The target was a cupin domain-containing protein from Halobacteria.

Target sequence: MEKVDLQEDGRGPSISPADVYNRLSKPLGTEDLAINYAELEPGGQLGMDYHRHRDQEELFVVTSGTVTFETETGEVAVGENEAIRFAPDEFQLAHNADDERATLLALGAPRGSREIQYQRNCPTCGEETLQELELNRETGVFEGICTECGEVAVEVEPS

Starting nanobody, numbered sequentially along the chain like the target: QVQLVESGGGLVQAGGSLRLSCAASGFPVNSANTYWYRQAPGKEREWVAAIRSSRNPIEYADSVKGRFTISRDNAKNTVYLQMNSLKPEDTAVYYCYVIYSSTYWGQGTQVTVSA

This is the structural model for those sequences.
Amino acid sequence: MEKVDLQEDGRGPSISPADVYNRLSKPLGTEDLAINYAELEPGGQLGMDYHRHRDQEELFVVTSGTVTFETETGEVAVGENEAIRFAPDEFQLAHNADDERATLLALGAPRGSREIQYQRNCPTCGEETLQELELNRETGVFEGICTECGEVAVEVEPS
Amino acid sequence: QVQLVESGGGLVQAGGSLRLSCAASGFPVNSANTYWYRQAPGKEREWVAAIRSSRNPIEYADSVKGRFTISRDNAKNTVYLQMNSLKPEDTAVYYCYVIYSSTYWGQGTQVTVSA
């Protein structure tokens, strides 16, 4: 059995723009699920943009404050002691639209996700398109590839 | 390379107006999420407004709702913050913050609201 401190363990660089994003799967030794701890100051957001995981379900448990999820059917506020689940293929973006800091656990199953799509403006097409997140094996950089025109719409860097 | 340049700050009397600009280069502003933050002396940085590329592109902090308007001009690649009915409590350095390929901060522009 493994025990972690949510606030102290799993620190490091990530592609999440959250104020705190601790990846707990490795120190816990989980094999079948991902688990992360995050903190969002007012205005903060968890993912880089509006996206879906085609190969992973996600569960979010809010431990303090309120997290607002942009969804295909509108915004959903999730407060302390509440949870929300996204099935594979469901779009979401978690952010803090309140005046207080929020904290949450983010879970995913299976543990890895390799089929991530963003819905954002493609600079080449000049409109919103679906963009596949792919690793460029020659450069080692993740790229958002526009499904309409095939161009690289964005290169994604951990921070 | 990504660059953010804020401008439009200054000194204004209470009840007055200012428009801040965040001119971006190296990426198209309509493909990014752009935020205004502010920091008053001795206080923590606080979020003010957001304009996102998603389906719900615009949000405001409660303290500025009805007084501030965020907007985007894609032709000029610039995000604006129109600040009306300014109060002394709005005195702060205002920062442009962008989420695109990574996270980016501007240098800040000073807003001072005199009583």
């Amino acid at each position: 059995m493994e025990k972690v401190d949510l606030q102290e363990d799993g620190r490091g660089p990530s592609i999440s723009p959250a104020d705190v994003y601790n990846r707990l799967s490795k120190p816990l030794g989980t094999e079948d699920l991902a688990i992360n701890y995050a903190e969002l100051e007012p205005g903060g957001q968890l993912g880089m943009d509006y996206h879906r995981h085609r190969d992973q379900e996600e569960l979010f448990v809010v431990t303090s404050g309120t997290v607002t999820f942009e969804t295909e059917t509108g915004e959903v506020a999730v407060g302390e002691n509440e949870a929300i689940r996204f099935a594979p293929d469901e779009f979401q973006l978690a952010h803090n639209a309140d005046d207080e800091r929020a904290t949450l656990l983010a879970l995913g199953a299976p543990r890895g996700s390799r089929e991530i799509q963003y819905q954002r403006n493609c600079p080449t097409c000049g409109e919103e398109t679906l963009q596949e997140l792919e690793l460029n094996r020659e450069t080692g950089v993740f790229e958002g590839i526009c499904t309409e025109c095939g161009e690289v719409a964005v290169e994604v860097e951990p921070s | 390379q990504v660059q953010l340049v804020e401008s439009g700050g200054g000194l204004v009397q209470a009840g007055g107006s200012l428009r801040l600009s965040c001119a971006a280069s190296g990426f198209p502003v309509n493909s990014a999420n752009t935020y205004w933050y502010r920091q008053a002396p001795g206080k923590e940085r606080e979020w003010v407004a957001a304009i996102r590329s998603s389906r719900n592109p615009i949000e405001y902090a409660d303290s500025v709702k009805g007084r501030f308007t965020i907007s985007r001009d894609n032709a000029k690649n610039t995000v604006y913050l129109q600040m009306n009915s300014l109060k002394p409590e709005d005195t702060a350095v205002y920062y442009c913050y962008v989420i695109y390929s990574s996270t980016y901060w501007g240098q800040g522009t000073q807003v001072t609201v005199s009583a």

None of these binders was made or tested, and all structures and binding effects are computed predictions.

## Mutant 1: Ser31Val + Tyr35Pro

The Ser31Val + Tyr35Pro substitutions in CDR1 were predicted to compromise affinity. Ser31 had hydrogen-bonded to the side chain and backbone of target Asn121, whereas valine, with no hydroxyl, only packed against Asn121 and Pro123. Proline gave up the bond from Tyr35 to target Gln45 and hardly reached the surface. Either polar loss could have contributed, and the starting design remained the parent sequence.

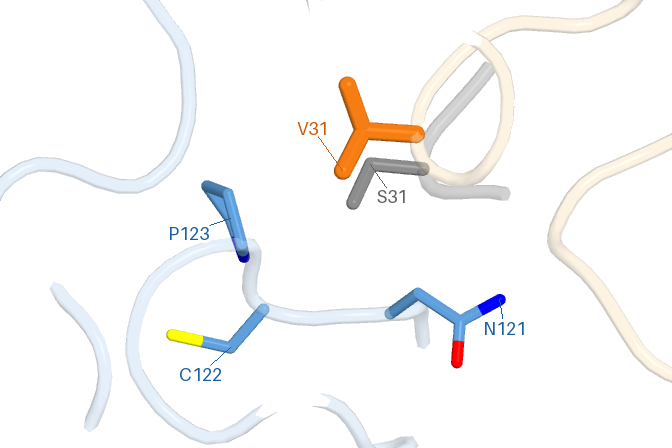
Ser31Val near target Asn121, Cys122 and Pro123, with the old side chain gray, the new one orange and target residues blue. Throughout, dashed lines are the polar contacts of just the one model drawn; only those that persist from model to model count as bonds in the text.

## Mutant 2: Ser31Thr + Ser101Trp

Following Ser31Thr + Ser101Trp, the target was expected to be bound far worse than by the parent sequence. In the parent, Ser31 bonded to target Asn121, and the backbone of Ser101 in CDR3 paired with that of target Glu157. The mutant could not be placed reliably, so the fate of those contacts was unknown.

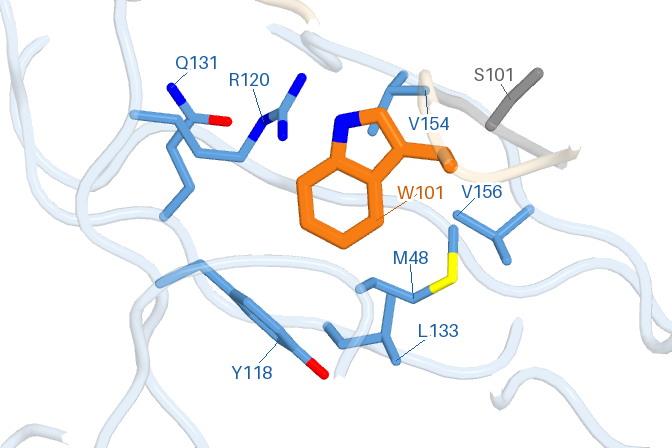
Ser101Trp with target Met48, Tyr118, Arg120, Val154 and Val156.

## Mutant 3: Arg52Ser + Ser101Trp

The Arg52Ser + Ser101Trp mutant showed greatly reduced predicted binding. It removed the CDR2 arginine that bonded to target Gln45 and lay against His95, and again put a bulky ring at binder position 101. No dependable model of the complex emerged, and neither substitution could be blamed alone.

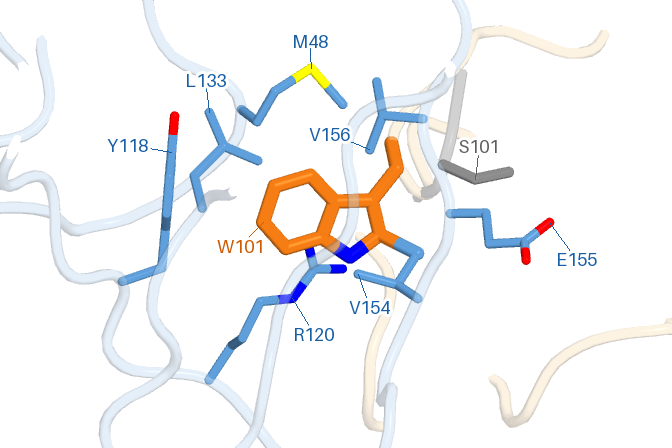
Ser101Trp with target Met48, Arg120, Leu133 and Val154 to Val156.

## Mutant 4: Arg52Ser + Ser101Lys

Adding Arg52Ser + Ser101Lys to the binder was predicted to make binding much weaker. Lysine might in principle have complemented target Glu155 or Glu157, but it did not rescue a binder lacking Arg52. The binding geometry was again too uncertain to interpret.

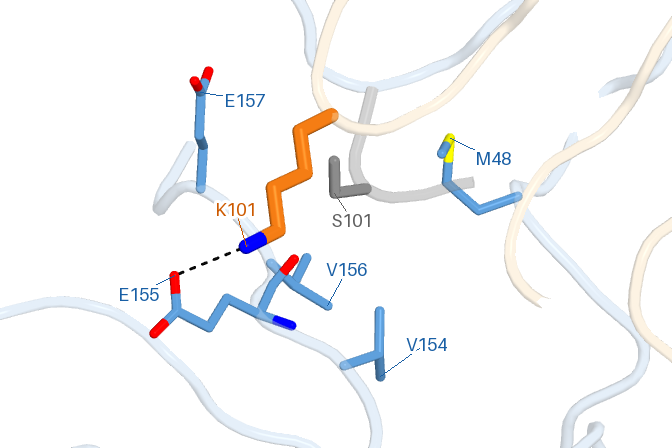
Ser101Lys with target Met48 and Val154 to Glu157.

## Mutant 5: Ser53Arg + Tyr100Phe + Ser101Val

Under Ser53Arg + Tyr100Phe + Ser101Val, computed affinity moved sharply downward. The parent's Ser53 bonded to target Asp49 and its Tyr100 to the backbone of target Ala153, and both hydroxyls were now gone. Like the other mutants that enlarged binder residue 101, this one had no trustworthy placement. That suggested limited room there, although the position was never changed alone.

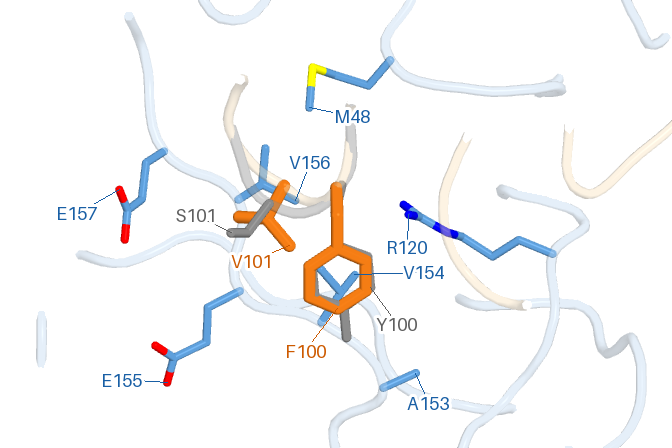
Ser101Val and Tyr100Phe, laid onto the earlier design's pose, with target Met48, Arg120 and Ala153 to Glu157.

## Mutant 6: Ala32Gly + Glu59Tyr

The Ala32Gly + Glu59Tyr substitutions were predicted to boost affinity. Glu59 had bonded to target His95 but placed its negative charge beside target Glu75. Tyrosine kept that bond, added others to target Glu70 and Glu75, and rested against Glu75, His95 and Ala97.

Binder residue 32 made no steady contact in either form, so replacing a repelled acid with a polar ring was the likelier explanation, though an effect of glycine on the loop could not be excluded. This mutant became the parent sequence.

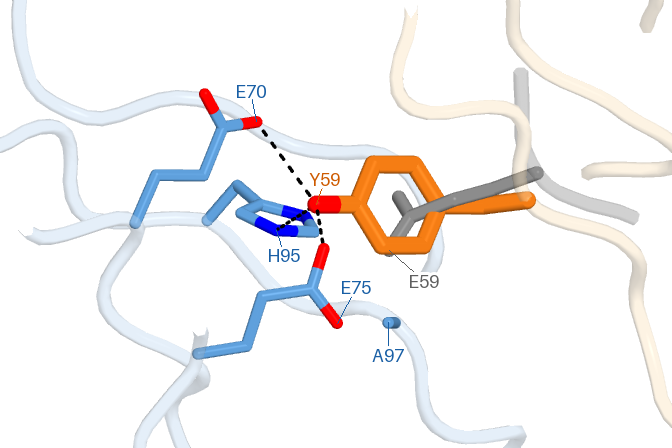
Glu59Tyr with target Glu70, Glu75, His95 and Ala97.

## Mutant 7: Tyr100Phe + Ser102Pro

Following Tyr100Phe + Ser102Pro, the target was expected to be held far less well than by the new parent. Without its hydroxyl, residue 100 lost the bond to the backbone of target Ala153 and only grazed Val154. Ser102 had made little contact and proline made no lasting one, but its rigid ring may have distorted CDR3. The parent was kept.

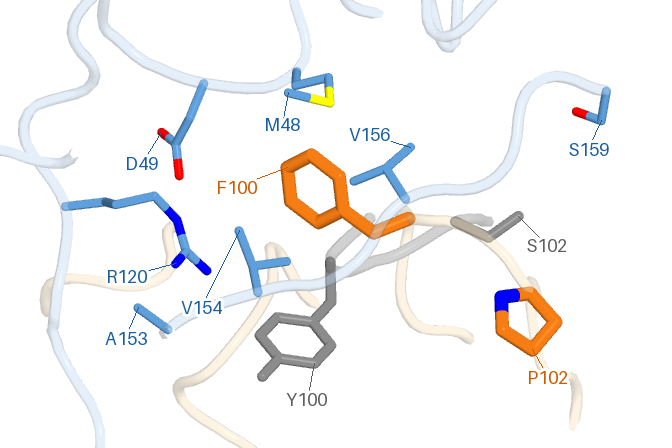
Tyr100Phe and Ser102Pro with target Met48, Arg120, Ala153, Val154 and Ser159.

## Mutant 8: Ser53Trp + Tyr97Arg

The Ser53Trp + Tyr97Arg mutant showed reduced modelled binding. Both original residues only brushed the target in the parent. Tryptophan now packed against target Arg120, Asn121 and Glu128, and arginine bonded to the backbone of target Pro17. However, binder Asn30 and Ser31 lost contacts with Asn121, and binder Thr103 left Pro17, so the larger side chains may have displaced useful neighbours.

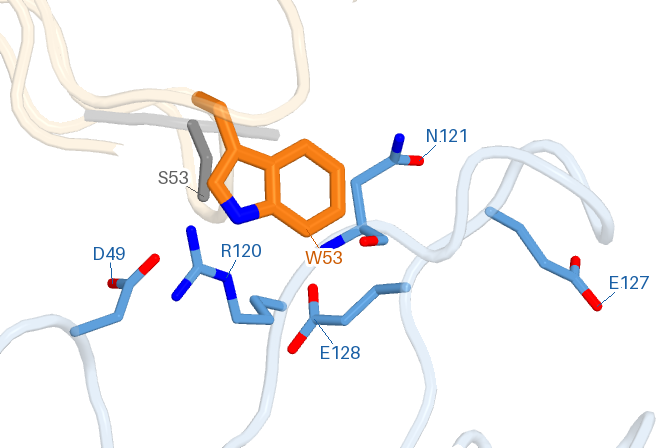
Ser53Trp with target Asp49, Arg120, Asn121 and Glu128.

## Mutant 9: Ser31Phe + Tyr59His

Adding Ser31Phe + Tyr59His was predicted to weaken binding. Phenylalanine traded the serine's hydrogen bonds to target Asn121 for packing along Asn121 to Pro123, much as valine had. Histidine still engaged target Glu75 and His95 but no longer Glu70 or Ala97, perhaps because it is shorter than tyrosine. Neither substitution was retained.

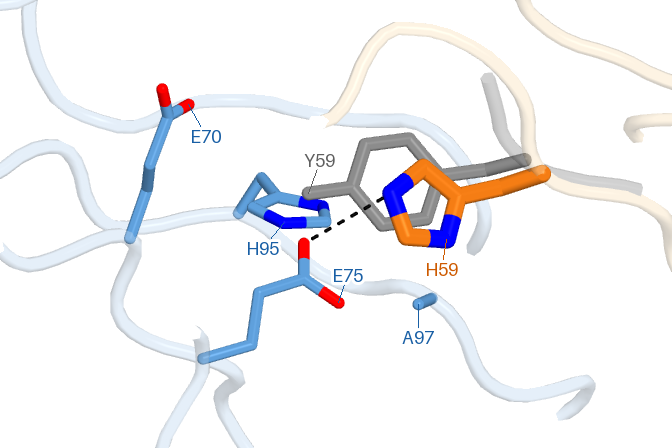
Tyr59His with target Glu70, Glu75, His95 and Ala97.

## Mutant 10: Pro57Arg + Ser101Gly

Under Pro57Arg + Ser101Gly, predicted affinity moved upward. Pro57 had scarcely reached target Glu70 and Glu75, whereas arginine lay against the first and formed a salt bridge with the second, supplying positive charge to an acidic patch. Gly101 restored the backbone pairing with target Glu157, which serine had made in the starting design but not in the parent. Either could have driven the gain, and both entered the parent sequence.

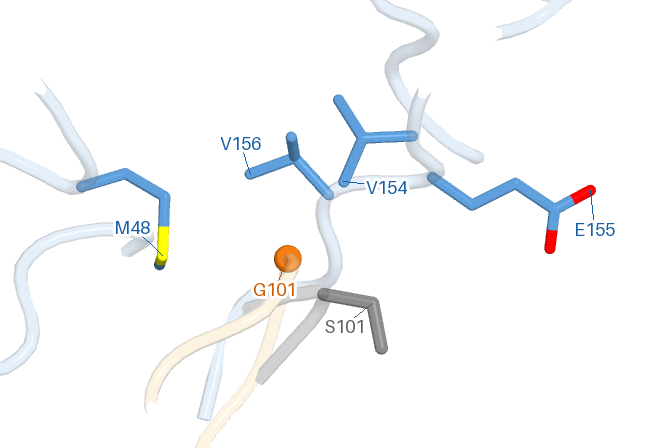
Ser101Gly with target Met48, Val154, Glu155 and Val156.

## Mutant 11: Tyr35His + Ser54Arg + Ser102Gly

The Tyr35His + Ser54Arg + Ser102Gly substitutions raised computed affinity. Where Ser54 had made only glancing contact, arginine stretched along target Tyr50 and Glu70, bonded to the Gln119 backbone and formed a salt bridge with Glu128. His35 exchanged the tyrosine's bond to target Gln45 for packing and a backbone bond at target Gly43, while residue 102 stayed peripheral.

Some CDR1 contacts were lost, including binder Pro28 against target Pro123, but the gains apparently outweighed them. All three substitutions were carried forward.

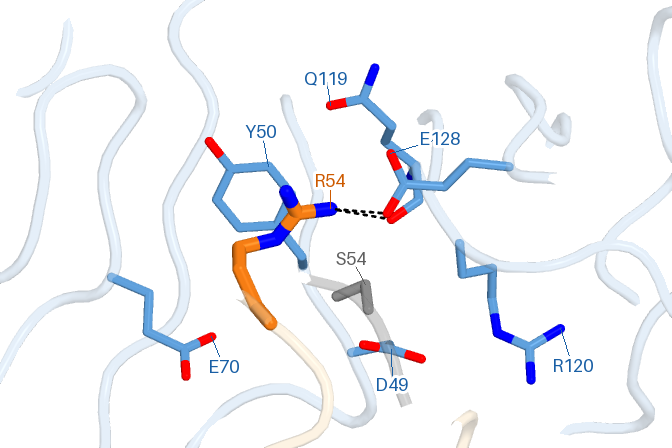
Ser54Arg with target Tyr50, Glu70, Gln119 and Glu128.

## Mutant 12: Arg52Lys + Ile99Leu

Following Arg52Lys + Ile99Leu, the target was expected to be bound worse than by the parent sequence. Lysine preserved the bond to target Gln45 and the salt bridge with Glu70, but lost the packing against His95, which may need arginine's flat guanidinium group. Leucine kept the isoleucine's contacts with target Pro17 and Gln45 and added Met48. Elsewhere, binder His35 and Tyr37 lost their bonds to the target backbone.

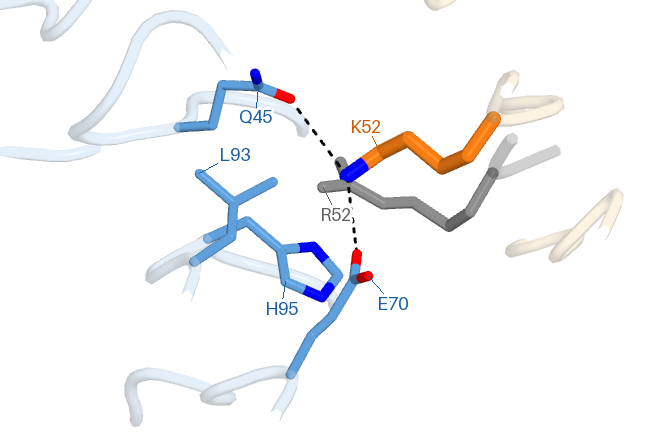
Arg52Lys with target Gln45, Glu70, Leu93 and His95.

## Mutant 13: Arg54Phe + Arg55Leu

The Arg54Phe + Arg55Leu mutant showed much poorer predicted binding. Phenylalanine packed against target Tyr50 and Glu128 but could reproduce neither the salt bridge nor the bond to Gln119. Leucine gave up the bonds from Arg55 to the backbone of target Thr71 and Glu72, although its own backbone bonded to Glu128. Hydrophobic residues seemed a poor replacement for positive charge on this acidic surface.

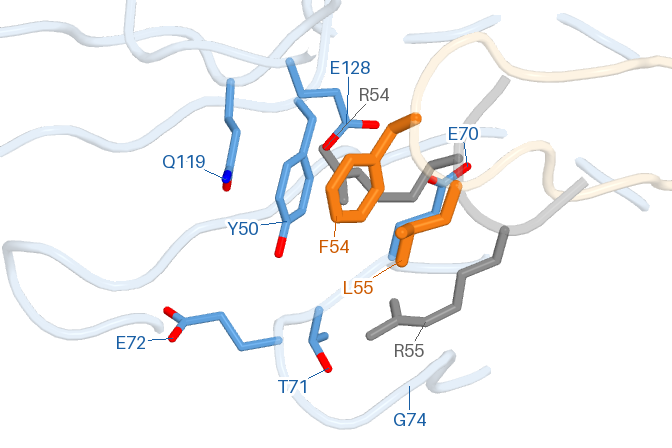
Arg54Phe and Arg55Leu with target Tyr50, Glu70 to Glu72, Gln119 and Glu128.

## Mutant 14: His35Tyr + Arg57Phe

Adding His35Tyr + Arg57Phe was predicted to make binding far weaker. Tyr35 regained its bond to target Gln45 at the expense of the bond to Gly43. Phe57 lay against target Glu70 without the salt bridge to Glu75, and binder Arg54 also lost its polar links to target Gln119 and Glu128. Because earlier parents had accommodated Tyr35, disruption of the charged CDR2 contacts was a plausible cause, though not an isolated one.

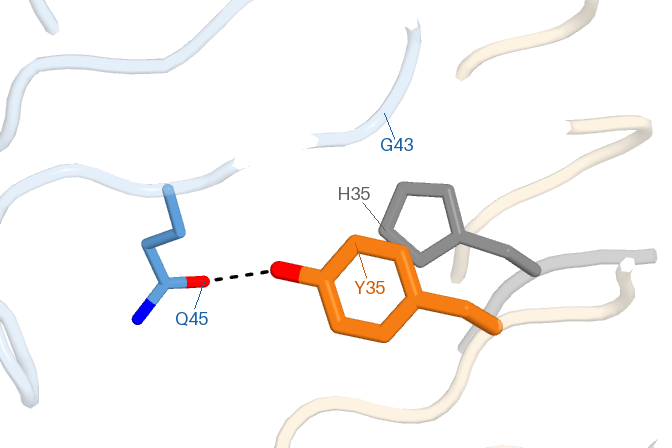
His35Tyr with target Gly43 and Gln45.

## Mutant 15: Arg54Ser + Tyr59Glu + Gly101Ser

Under Arg54Ser + Tyr59Glu + Gly101Ser, all reversions to starting residues, modelled affinity moved downward. Ser54 bonded to target Asp49 and touched Tyr50, but the salt bridge with Glu128 was gone. Glu59 brought negative charge back beside target Glu70 and Glu75, and Ser101 lost the backbone pairing with target Glu157. This agreed with the earlier gains without separating their contributions.

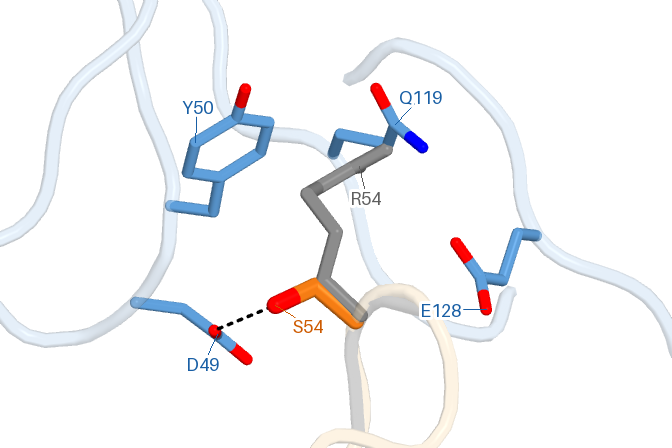
Arg54Ser, with the old binder laid onto the new pose, near target Asp49, Tyr50, Gln119 and Glu128.

## Mutant 16: Arg54His + Tyr59Met

The Arg54His + Tyr59Met substitutions were predicted to compromise affinity severely. Histidine packed against target Tyr50, Gln119 and Glu128, but, being mostly neutral, offered Glu128 a hydrogen bond in place of a salt bridge. Methionine only skimmed target His95, where the tyrosine ring had covered His95 and Ala97. Binder His35 also lost its hold on target Gly43, and the parent was kept.

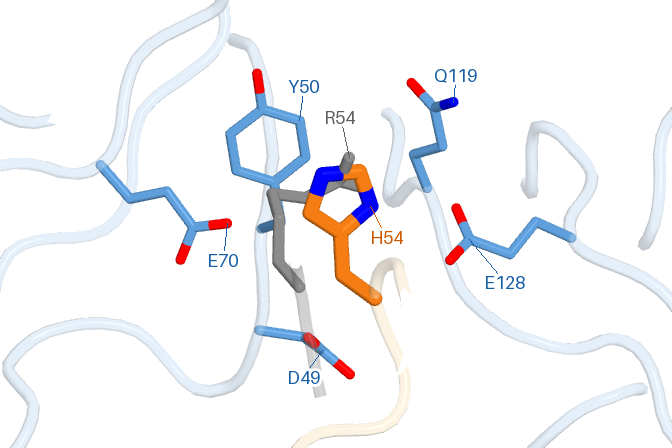
Arg54His with target Tyr50, Glu70, Gln119 and Glu128.

## The final design and what the predictions favored

Mutant 11 was the best design, with far better predicted binding than the start. It carried Ala32Gly + Tyr35His + Ser54Arg + Pro57Arg + Glu59Tyr + Ser101Gly + Ser102Gly, and its interface was modelled with confidence.

Final sequence: QVQLVESGGGLVQAGGSLRLSCAASGFPVNSGNTHWYRQAPGKEREWVAAIRSRRNRIYYADSVKGRFTISRDNAKNTVYLQMNSLKPEDTAVYYCYVIYGGTYWGQGTQVTVSA

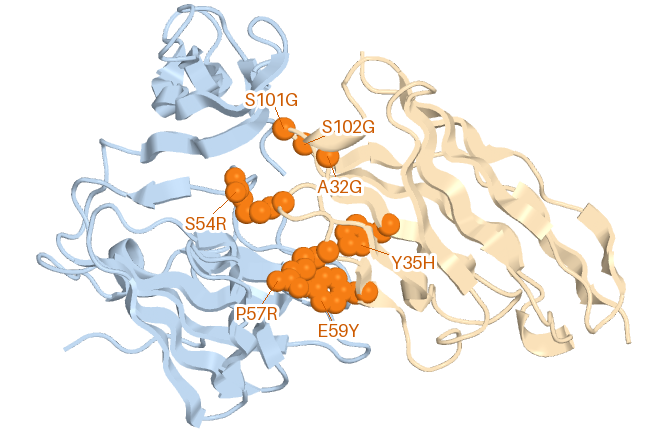
The whole final complex, with the target pale blue, the binder pale orange and side chains that differ from the start as orange spheres.

Above all, the predictions favored a positively charged CDR2 facing target Glu70, Glu75 and Glu128. Arginines at binder positions 52, 54 and 57 combined salt bridges with packing, and Arg55 bonded to the target backbone. Position 59 did best as tyrosine, an uncharged ring against target His95 and Ala97.

Around this core, the favored binder kept hydrogen-bonding side chains at Ser31, Asn33, His35 and Tyr37, with nonpolar packing from Trp47 and Ile99. In CDR3 it used Gly101 for backbone pairing with target Glu157 and retained Tyr100, although that tyrosine was not among the main final contacts. Gly32 and Gly102 accompanied gains without a clear interface role.

The changes to avoid, by these predictions, were an acid at binder position 59, neutral or shorter replacements for the CDR2 arginines, hydrophobic residues at 31, bulk at 53 or 101, and phenylalanine at 100. Every mutant combined substitutions, so each of these preferences remained an inference.